# Mutating an antibody Fv against ribosomal protein L38

The target, eukaryotic 60S ribosomal protein L38: MPKQIHEIKDFLLTARRKDARSVRIKRAKGAVKFKVRCSRYLYTLCVHDADKANKLKQSLPPGLSVQEI

The starting Fv: VH: EVQLLESGGGLVQPGGSLRLSCAASGFTFSDYHMMWVRQAPGKGLEWVSSIFYDEGDTFYADTVKGRFTISRDNSKNTLYLQMNSLRAEDTAVYYCARISLGNFDDKDYWGQGTLVTVSS VL: QSALTQPASVSGSPGQSITISCTGTSSADLDYAFVSWYQQHPGKAPKLMIYDNSDRASGVSNRFSGSKSGNTASLTISGLQAEDEADYYCSSMNSGDKLVFGTGTKVTVL

Structure prediction before any mutation:
């Protein structure tokens, strides 16, 4: 099931869950979309500030598979 | 090639029952949540029910709750809809659909639909 | 459960741009929900065109664009062509994991 997350803190908490499987990052005009797949839900955060997006990418759990597309 | 093939539609009297099936192929069925969506003749789309990939939680539109039961058999790659206490307003084409957006996919897949007619 | 509100019909001439609106019910809030758009030709299953408010599905022409502002989402079709004549539905997922479709819009190419 797709779900939207609205805050970076909530996305980081979600990415640290034991059922978090992988993250995909898509850069588009005006926003960077971060998606974390958990067992039941695909959570999406839209980040509009490029510096905050780069900081978030660096803060992802080190054991989590991350793909930038 | 991803394919979804519905069956089990037909003519039934009010108060009757039908069981719809959807045979899935071309993908790992147990990785995907699934849903039923119906469309009454000349009308819009109405979501009916969804089921999680693991046969865990199920969700129903208020119009069918208590009368319809969604289920799946991951060993047979098949989705089901048991429809009981059928009413005239349940007359529709019933589509089986894969919930792809929950899995990084950017394309959906739907069956051709099966017609259910509830008439005296 | 309430359907999302769309105009019943929208028309345009070939080459023009048209926009289809999608509004939550009078009190429904799309502000924090992702909106998808589906195209349906007669006798066919729906086809996903737009997801996540503005992302095009695989194989969808860049003539199709989506946007959302507050409680209203929009689908814009630029360079209107005869094959764009179809029914269009918006949809969103509510907090109870229930999917809601819009009332549908028939697009006519004049």
């Amino acid at each position: 099931m797709p779900k939207q997350i609205h805050e970076i803190k909530d996305f980081l908490l979600t990415a640290r869950r034991k059922d978090a499987r992988s993250v995909r990052i898509k850069r588009a005009k005006g926003a960077v979309k971060f998606k974390v797949r958990c067992s039941r839900y695909l959570y999406t955060l839209c980040v509009h500030d490029a510096d905050k997006a780069n900081k978030l990418k660096q803060s992802l759990p080190p054991g989590l598979s991350v793909q930038e597309i | 090639e991803v394919q979804l093939l519905e069956s089990g539609g037909g003519l039934v009297q009010p108060g009757g029952s039908l069981r719809l099936s959807c045979a899935a192929s071309g993908f790992t069925f147990s990785d995907y949540h699934m849903m039923w969506v119906r469309q009454a003749p000349g009308k819009g789309l109405e979501w009916v029910s969804s089921i999680f990939y693991d046969e865990g939680d199920t969700f129903y539109a208020d119009t069918v709750k208590g009368r319809f039961t969604i289920s799946r058999d991951n060993s047979k790659n098949t989705l089901y809809l048991q429809m009981n206490s059928l009413r005239a307003e349940d007359t529709a084409v019933y589509y089986c659909a894969r919930i792809s957006l929950g899995n990084f996919d950017d394309k959906d897949y739907w069956g051709q639909g099966t017609l259910v007619t509830v008439s005296s | 459960q309430s359907a999302l509100t769309q105009p019943a019909s929208v028309s345009g001439s070939p080459g023009q741009s048209i926009t289809i609106s999608c509004t939550g019910t009078s009190s429904a809030d799309l502000d924090y929900a992702f909106v998808s758009w589906y195209q349906q030709h007669p006798g066919k299953a729906p086809k996903l065109m737009i997801y996540d408010n503005s992302d095009r599905a695989s194989g969808v022409s860049n003539r199709f664009s989506g946007s959302k502002s507050g409680n209203t989402a929009s689908l814009t079709i630029s360079g209107l062509q005869a094959e764009d004549e179809a029914d269009y539905y918006c949809s969103s997922m509510n907090s109870g994991d229930k999917l809601v479709f819009g009332t549908g819009t028939k697009v006519t190419v004049l």

The site lies mainly on the target's strands and is rich in basic residues, including K3, R24, K26, K33, K35 and R37, with R40 in a loop. M1, Y41 and L42 offer nonpolar surface. Binder residues carry the prefix VH or VL, unprefixed residues belong to the target, and numbering runs sequentially along each chain. All structures and binding changes described here come from computational prediction, not laboratory measurement.

## Round 1: VH D57W + VL F34M

VH D57W + VL F34M makes predicted binding much weaker than in the starting Fv, which remains the working design. Originally, VH D57 forms a salt bridge with R40, and VL F34 rests against Q4, T44 and C46. The variant cannot be placed reliably on the target. Losing the charge pair is a plausible cause, although the lost aromatic ring may also matter.

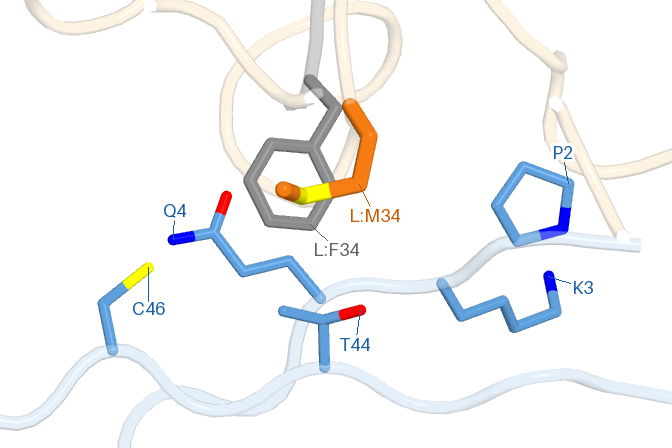
VL F34M beside target Q4, T44 and C46, with the old side chain gray, the new one orange and target residues blue. Throughout, dashed lines are the polar contacts of just the one model drawn; some don't hold up in repeat predictions, and the text doesn't count them.

## Round 2: VH N103D + VL M93F

Predicted binding is stronger with VH N103D + VL M93F, which becomes the working design. In CDR-H3, VH N103 only grazes R37 and L42, whereas the aspartate pairs with R24 and lies against L42. In CDR-L3, the phenylalanine keeps the methionine's contact with M1 and adds P2. VH L101 also settles against M1, R37 and L42, while VH H33 loses M1. Both the new charge pair and the broader packing could contribute.

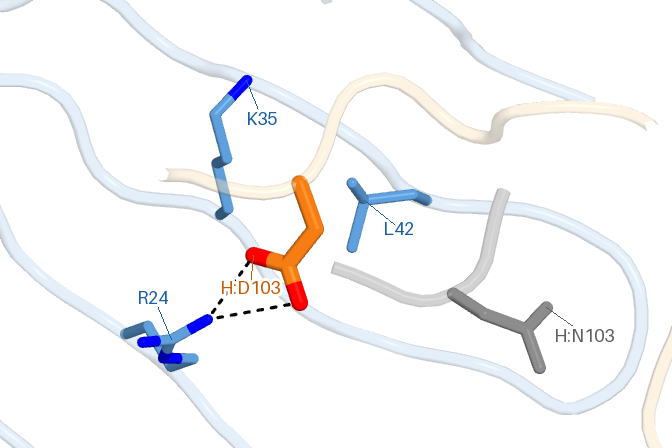
VH N103D with target R24, K35 and L42, the old binder superimposed on the new pose.

## Round 3: VH H33D + VH D54K + VH D57Q + VL S95D

With VH H33D + VH D54K + VH D57Q + VL S95D, predicted binding is far weaker, and no dependable pose emerges. In the working design, VH H33 hydrogen-bonds to the backbone of R40, VH D54 and VH D57 pair with its side chain, and VL S95 skims K3. Reversing one acid's charge and neutralizing the other probably makes CDR-H2 inhospitable to the arginine.

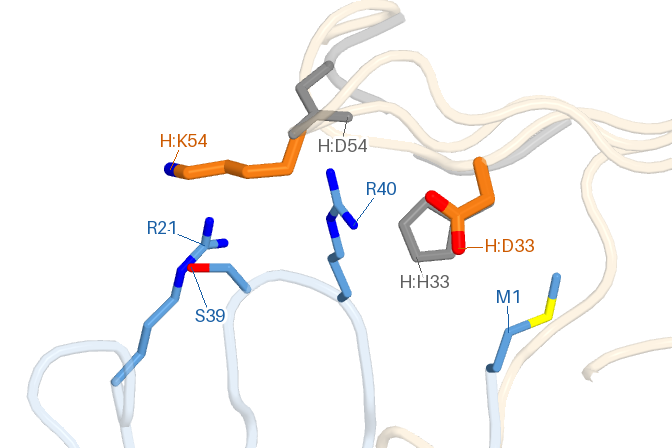
VH H33D + VH D54K near target M1, S39 and R40, the variant superimposed on the earlier pose.

## Round 4: VH G56R + VL F93T

VH G56R + VL F93T weakens predicted binding. The glycine hardly meets R40, and its replacement brings a positive charge close to that arginine. The small threonine only brushes M1 and P2, which the phenylalanine covers. Repulsion and lost packing seem to outweigh new salt bridges from VH D103 to K26 and K35.

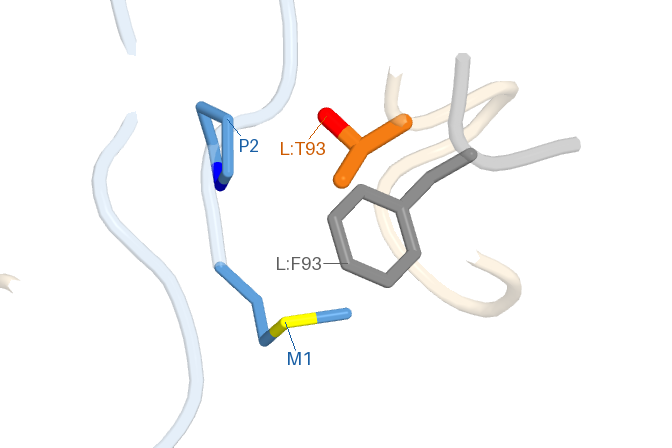
VL F93T beside target M1 and P2.

## Round 5: VH H33K + VH S100T + VL D55E + VL F93L

Far weaker predicted binding follows VH H33K + VH S100T + VL D55E + VL F93L. Beforehand, VH H33 holds R40, VH S100 grazes P2, VL D55 pairs with K33, and VL F93 covers M1 and P2. A lysine beside R40 may be repelled, but without a trustworthy pose the cause stays uncertain.

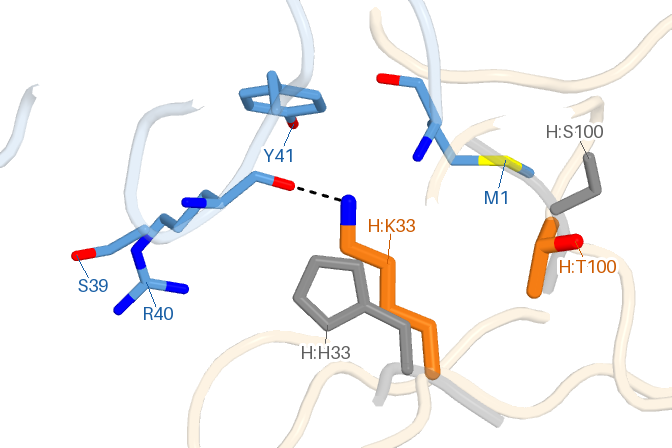
VH H33K + VH S100T with target M1, S39, R40 and Y41.

## Round 6: VH S100D + VL Y32M

Predicted binding is weaker for VH S100D + VL Y32M. The aspartate trades a marginal contact with P2 for one with R37, forming no salt bridge, and the methionine meets H6 as the tyrosine does. Nearby, VH L101 loses M1 and L42, and VH G102 loses its backbone hydrogen bond to K35, suggesting that CDR-H3 is disturbed.

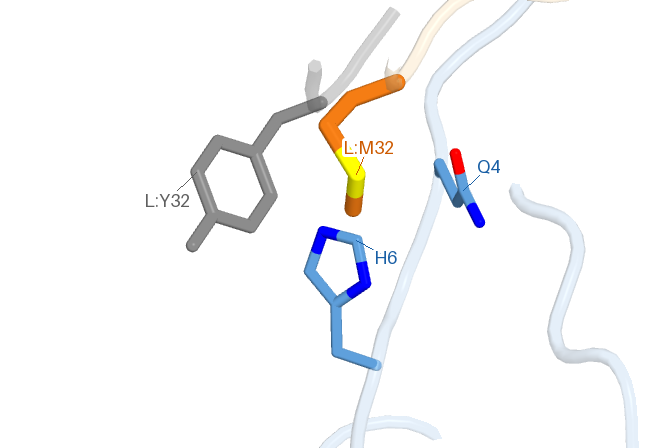
VL Y32M beside target Q4 and H6.

## Round 7: VH I99T + VL D52E

VH I99T + VL D52E gives weaker predicted binding. The isoleucine lies against M1, while the smaller, polar threonine makes no lasting contact, and VH L101 also leaves M1. The glutamate preserves the salt bridges to K33 and K35, so reduced packing around M1 is the likelier explanation.

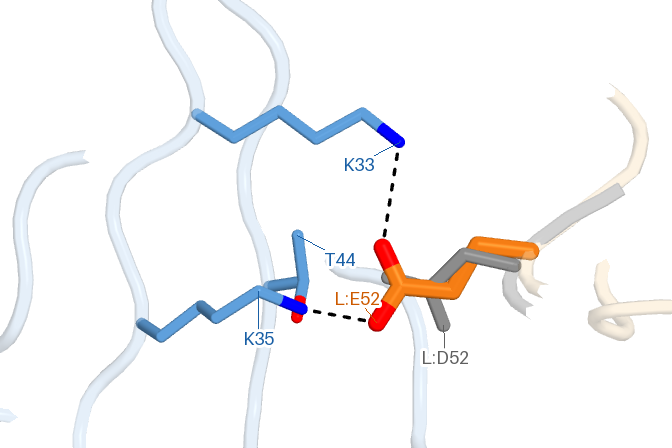
VL D52E with target K33, K35 and T44.

## Round 8: VH D54Q + VL D97Y

For VH D54Q + VL D97Y, predicted binding is much weaker, and the variant's placement is uncertain. VH D54 ordinarily pairs with R40, while VL D97 pairs with K3, hydrogen-bonds to Y41 and touches M1. Both replacements can form hydrogen bonds but carry no charge, which suggests that at least one of these acids is important.

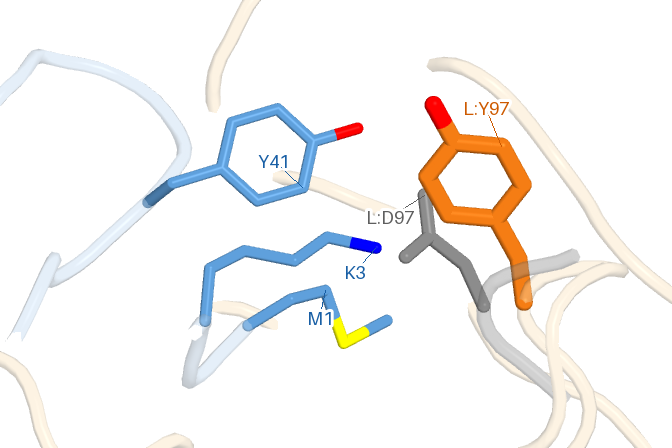
VL D97Y near target M1, K3 and Y41, the variant superimposed on the earlier pose.

## Round 9: VH L101K + VH F104W

VH L101K + VH F104W leaves predicted binding weaker. The lysine gives up the leucine's packing against M1, R37 and L42 for a backbone hydrogen bond to R37, and its charge probably suits this basic patch poorly. The tryptophan retains the phenylalanine's partners and also reaches I69, but neighbouring VH D103 loses packing against R24 and L42.

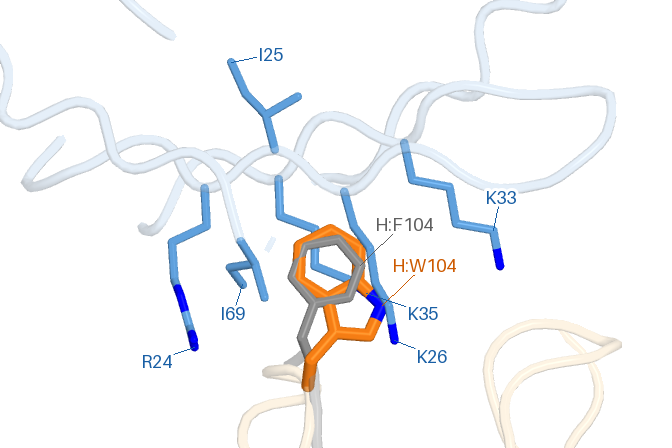
VH F104W among target R24, I25, K26, K33, K35 and I69.

## Round 10: VH L101E + VH G102T + VL F34L + VL S54N

VH L101E + VH G102T + VL F34L + VL S54N strengthens predicted binding, and all four mutations enter the working design. Like the leucine, the glutamate lies against M1, but it also hydrogen-bonds to that residue's backbone and forms a salt bridge with R37. Its short hydrocarbon stem and charged tip appear to suit this mixed surface.

VH T102 keeps the backbone bond to K35, and VL L34 retains Q4 and T44 while releasing K3. VL N54 hydrogen-bonds to K33, which the serine scarcely reaches. Elsewhere, VH H33 regains M1 and VL A33 gains a backbone bond to Q4, although VL D52 loses its salt bridge to K33. No single mutation can be credited.

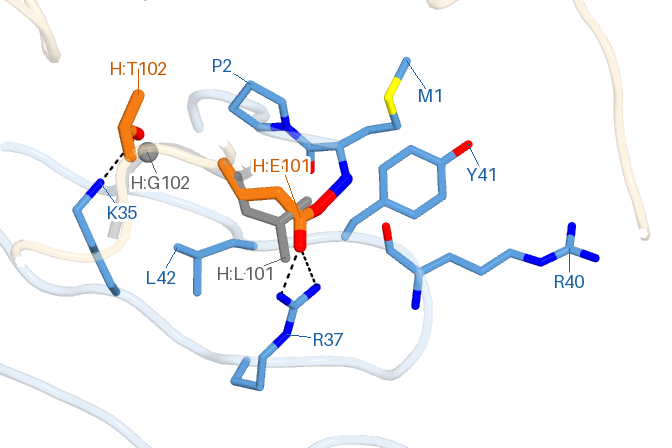
VH L101E + VH G102T with target M1, K35, R37 and L42.

## Round 11: VH D57Y + VL L34M + VL D52N + VL D55E

Predicted binding becomes far weaker with VH D57Y + VL L34M + VL D52N + VL D55E, and no reliable complex results. The mutations remove the charges that VH D57 offers R40 and VL D52 offers K35, lengthen the acid facing K26 and K33, and replace the leucine against Q4 and T44. Lost salt bridges are a likely cause, though methionine at VL position 34 also features in round 1.

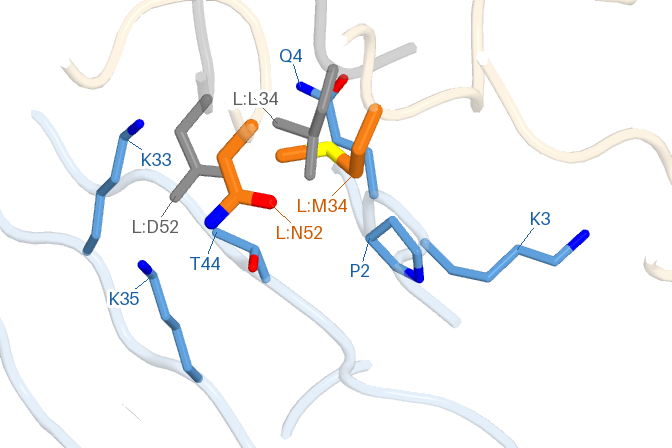
VL L34M + VL D52N near target Q4, K33, K35 and T44.

## Round 12: VH F52L + VL Y32K

VH F52L + VL Y32K leaves predicted binding essentially unchanged, and neither mutation is kept. The leucine holds M1 and R40 but loses the ring's contact with Y41. The lysine still lies against H6 and adds a backbone hydrogen bond to it. The two effects may be small, or they may cancel.

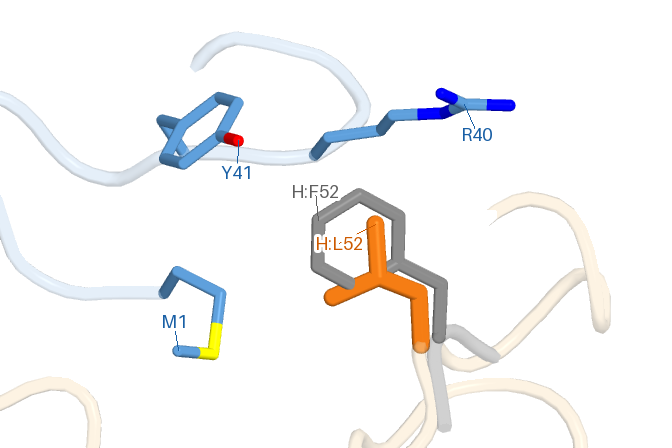
VH F52L beside target M1, R40 and Y41.

## Round 13: VH F52W + VH E101D

With VH F52W + VH E101D, predicted binding is weaker. The tryptophan keeps M1, R40 and Y41 as partners. The aspartate preserves the salt bridge to R37 and the bond to the M1 backbone but, being one methylene shorter, no longer packs against M1. That loss may explain the result, although the larger ring, or the vanished bond from VL A33 to Q4, could contribute.

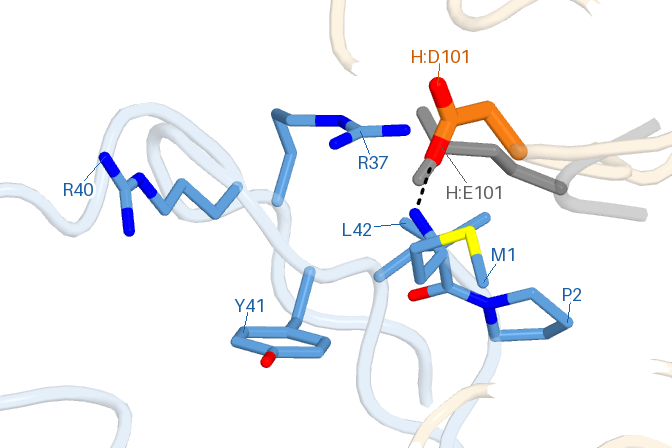
VH E101D with target M1, R37 and L42.

## Round 14: VH F52R + VL Y32F

VH F52R + VL Y32F yields weaker predicted binding. The arginine abandons the packing against M1, R40 and Y41 and merely skims S39, while VH H33 loses its bonds to the M1 and R40 backbones. VL F32 keeps H6 and adds a main-chain hydrogen bond with Q4, so the positive charge introduced near R40 is the more probable liability.

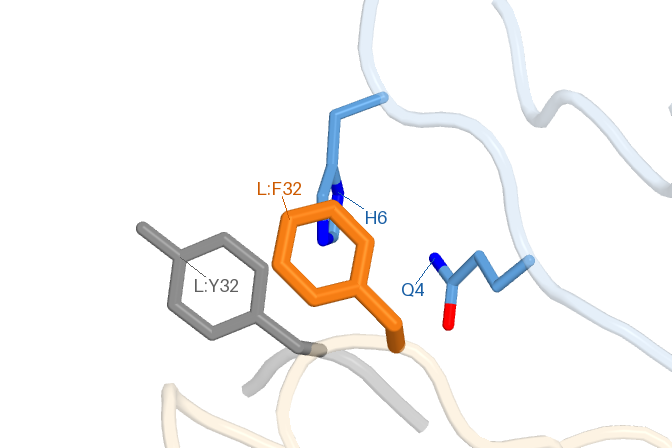
VL Y32F beside target Q4 and H6.

## Round 15: VH Y53H + VL D97E

Predicted binding weakens with VH Y53H + VL D97E. The tyrosine rests on S39 and R40, which the smaller histidine hardly reaches. The glutamate keeps the salt bridge to K3 and the hydrogen bond to Y41 but loses the aspartate's packing against M1 and Y41. A looser fit at either position could be responsible.

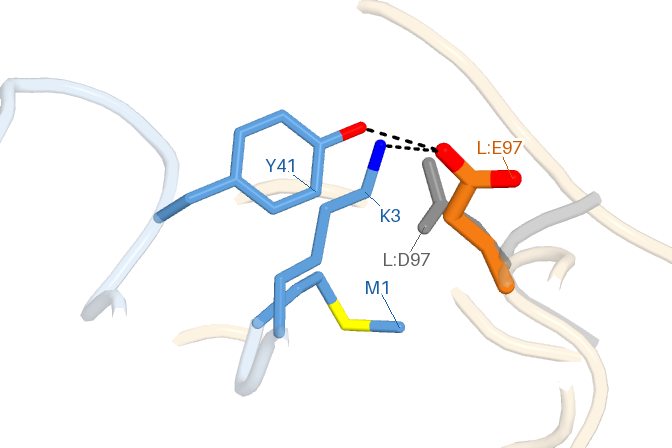
VL D97E with target M1, K3 and Y41.

## The resulting design

The best design is that of round 10, carrying VH L101E + VH G102T + VH N103D + VL F34L + VL S54N + VL M93F. Its predicted binding is much stronger than that of the starting Fv, and its interface is modelled with confidence.

Its sequence: VH: EVQLLESGGGLVQPGGSLRLSCAASGFTFSDYHMMWVRQAPGKGLEWVSSIFYDEGDTFYADTVKGRFTISRDNSKNTLYLQMNSLRAEDTAVYYCARISETDFDDKDYWGQGTLVTVSS VL: QSALTQPASVSGSPGQSITISCTGTSSADLDYALVSWYQQHPGKAPKLMIYDNNDRASGVSNRFSGSKSGNTASLTISGLQAEDEADYYCSSFNSGDKLVFGTGTKVTVL

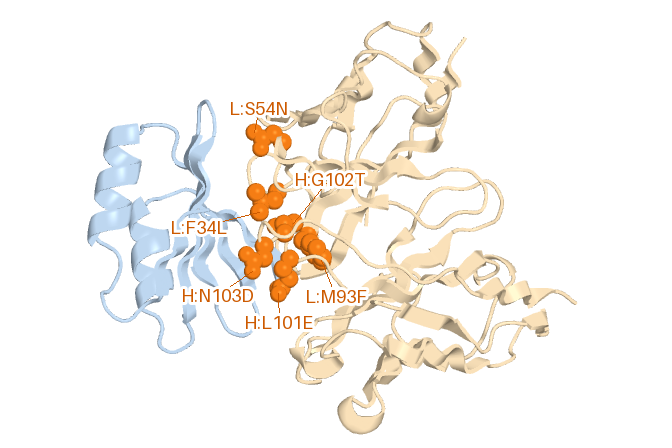
The whole final complex, with the target pale blue, the binder pale orange and side chains that differ from the start as orange spheres.

## What L38 asks of a binder

The predictions favor acids placed to meet particular basic residues: VH D54 and VH D57 at R40, VH E101 at R37, VH D103 at R24, VL D52 at K35, VL D55 at K26 and K33, and VL D97 at K3. Length appears to matter as well as charge, since glutamate packs more fully at VH position 101 and aspartate at VL position 97.

They also favor nonpolar cover for M1 from VH F52, VH I99 and VL F93, with VH H33 hydrogen-bonding to the target backbone. Aromatic VH Y53 lies against S39 and R40, and VH F104 against the strands bearing R24 and K35. VL position 32 keeps its H6 contact with every side chain tried.

Because every round combines mutations, these preferences remain inferences. The predictions argue against removing the acids around R40, adding positive charge near R40 or R37, and putting small polar residues in place of the hydrophobic ones around M1.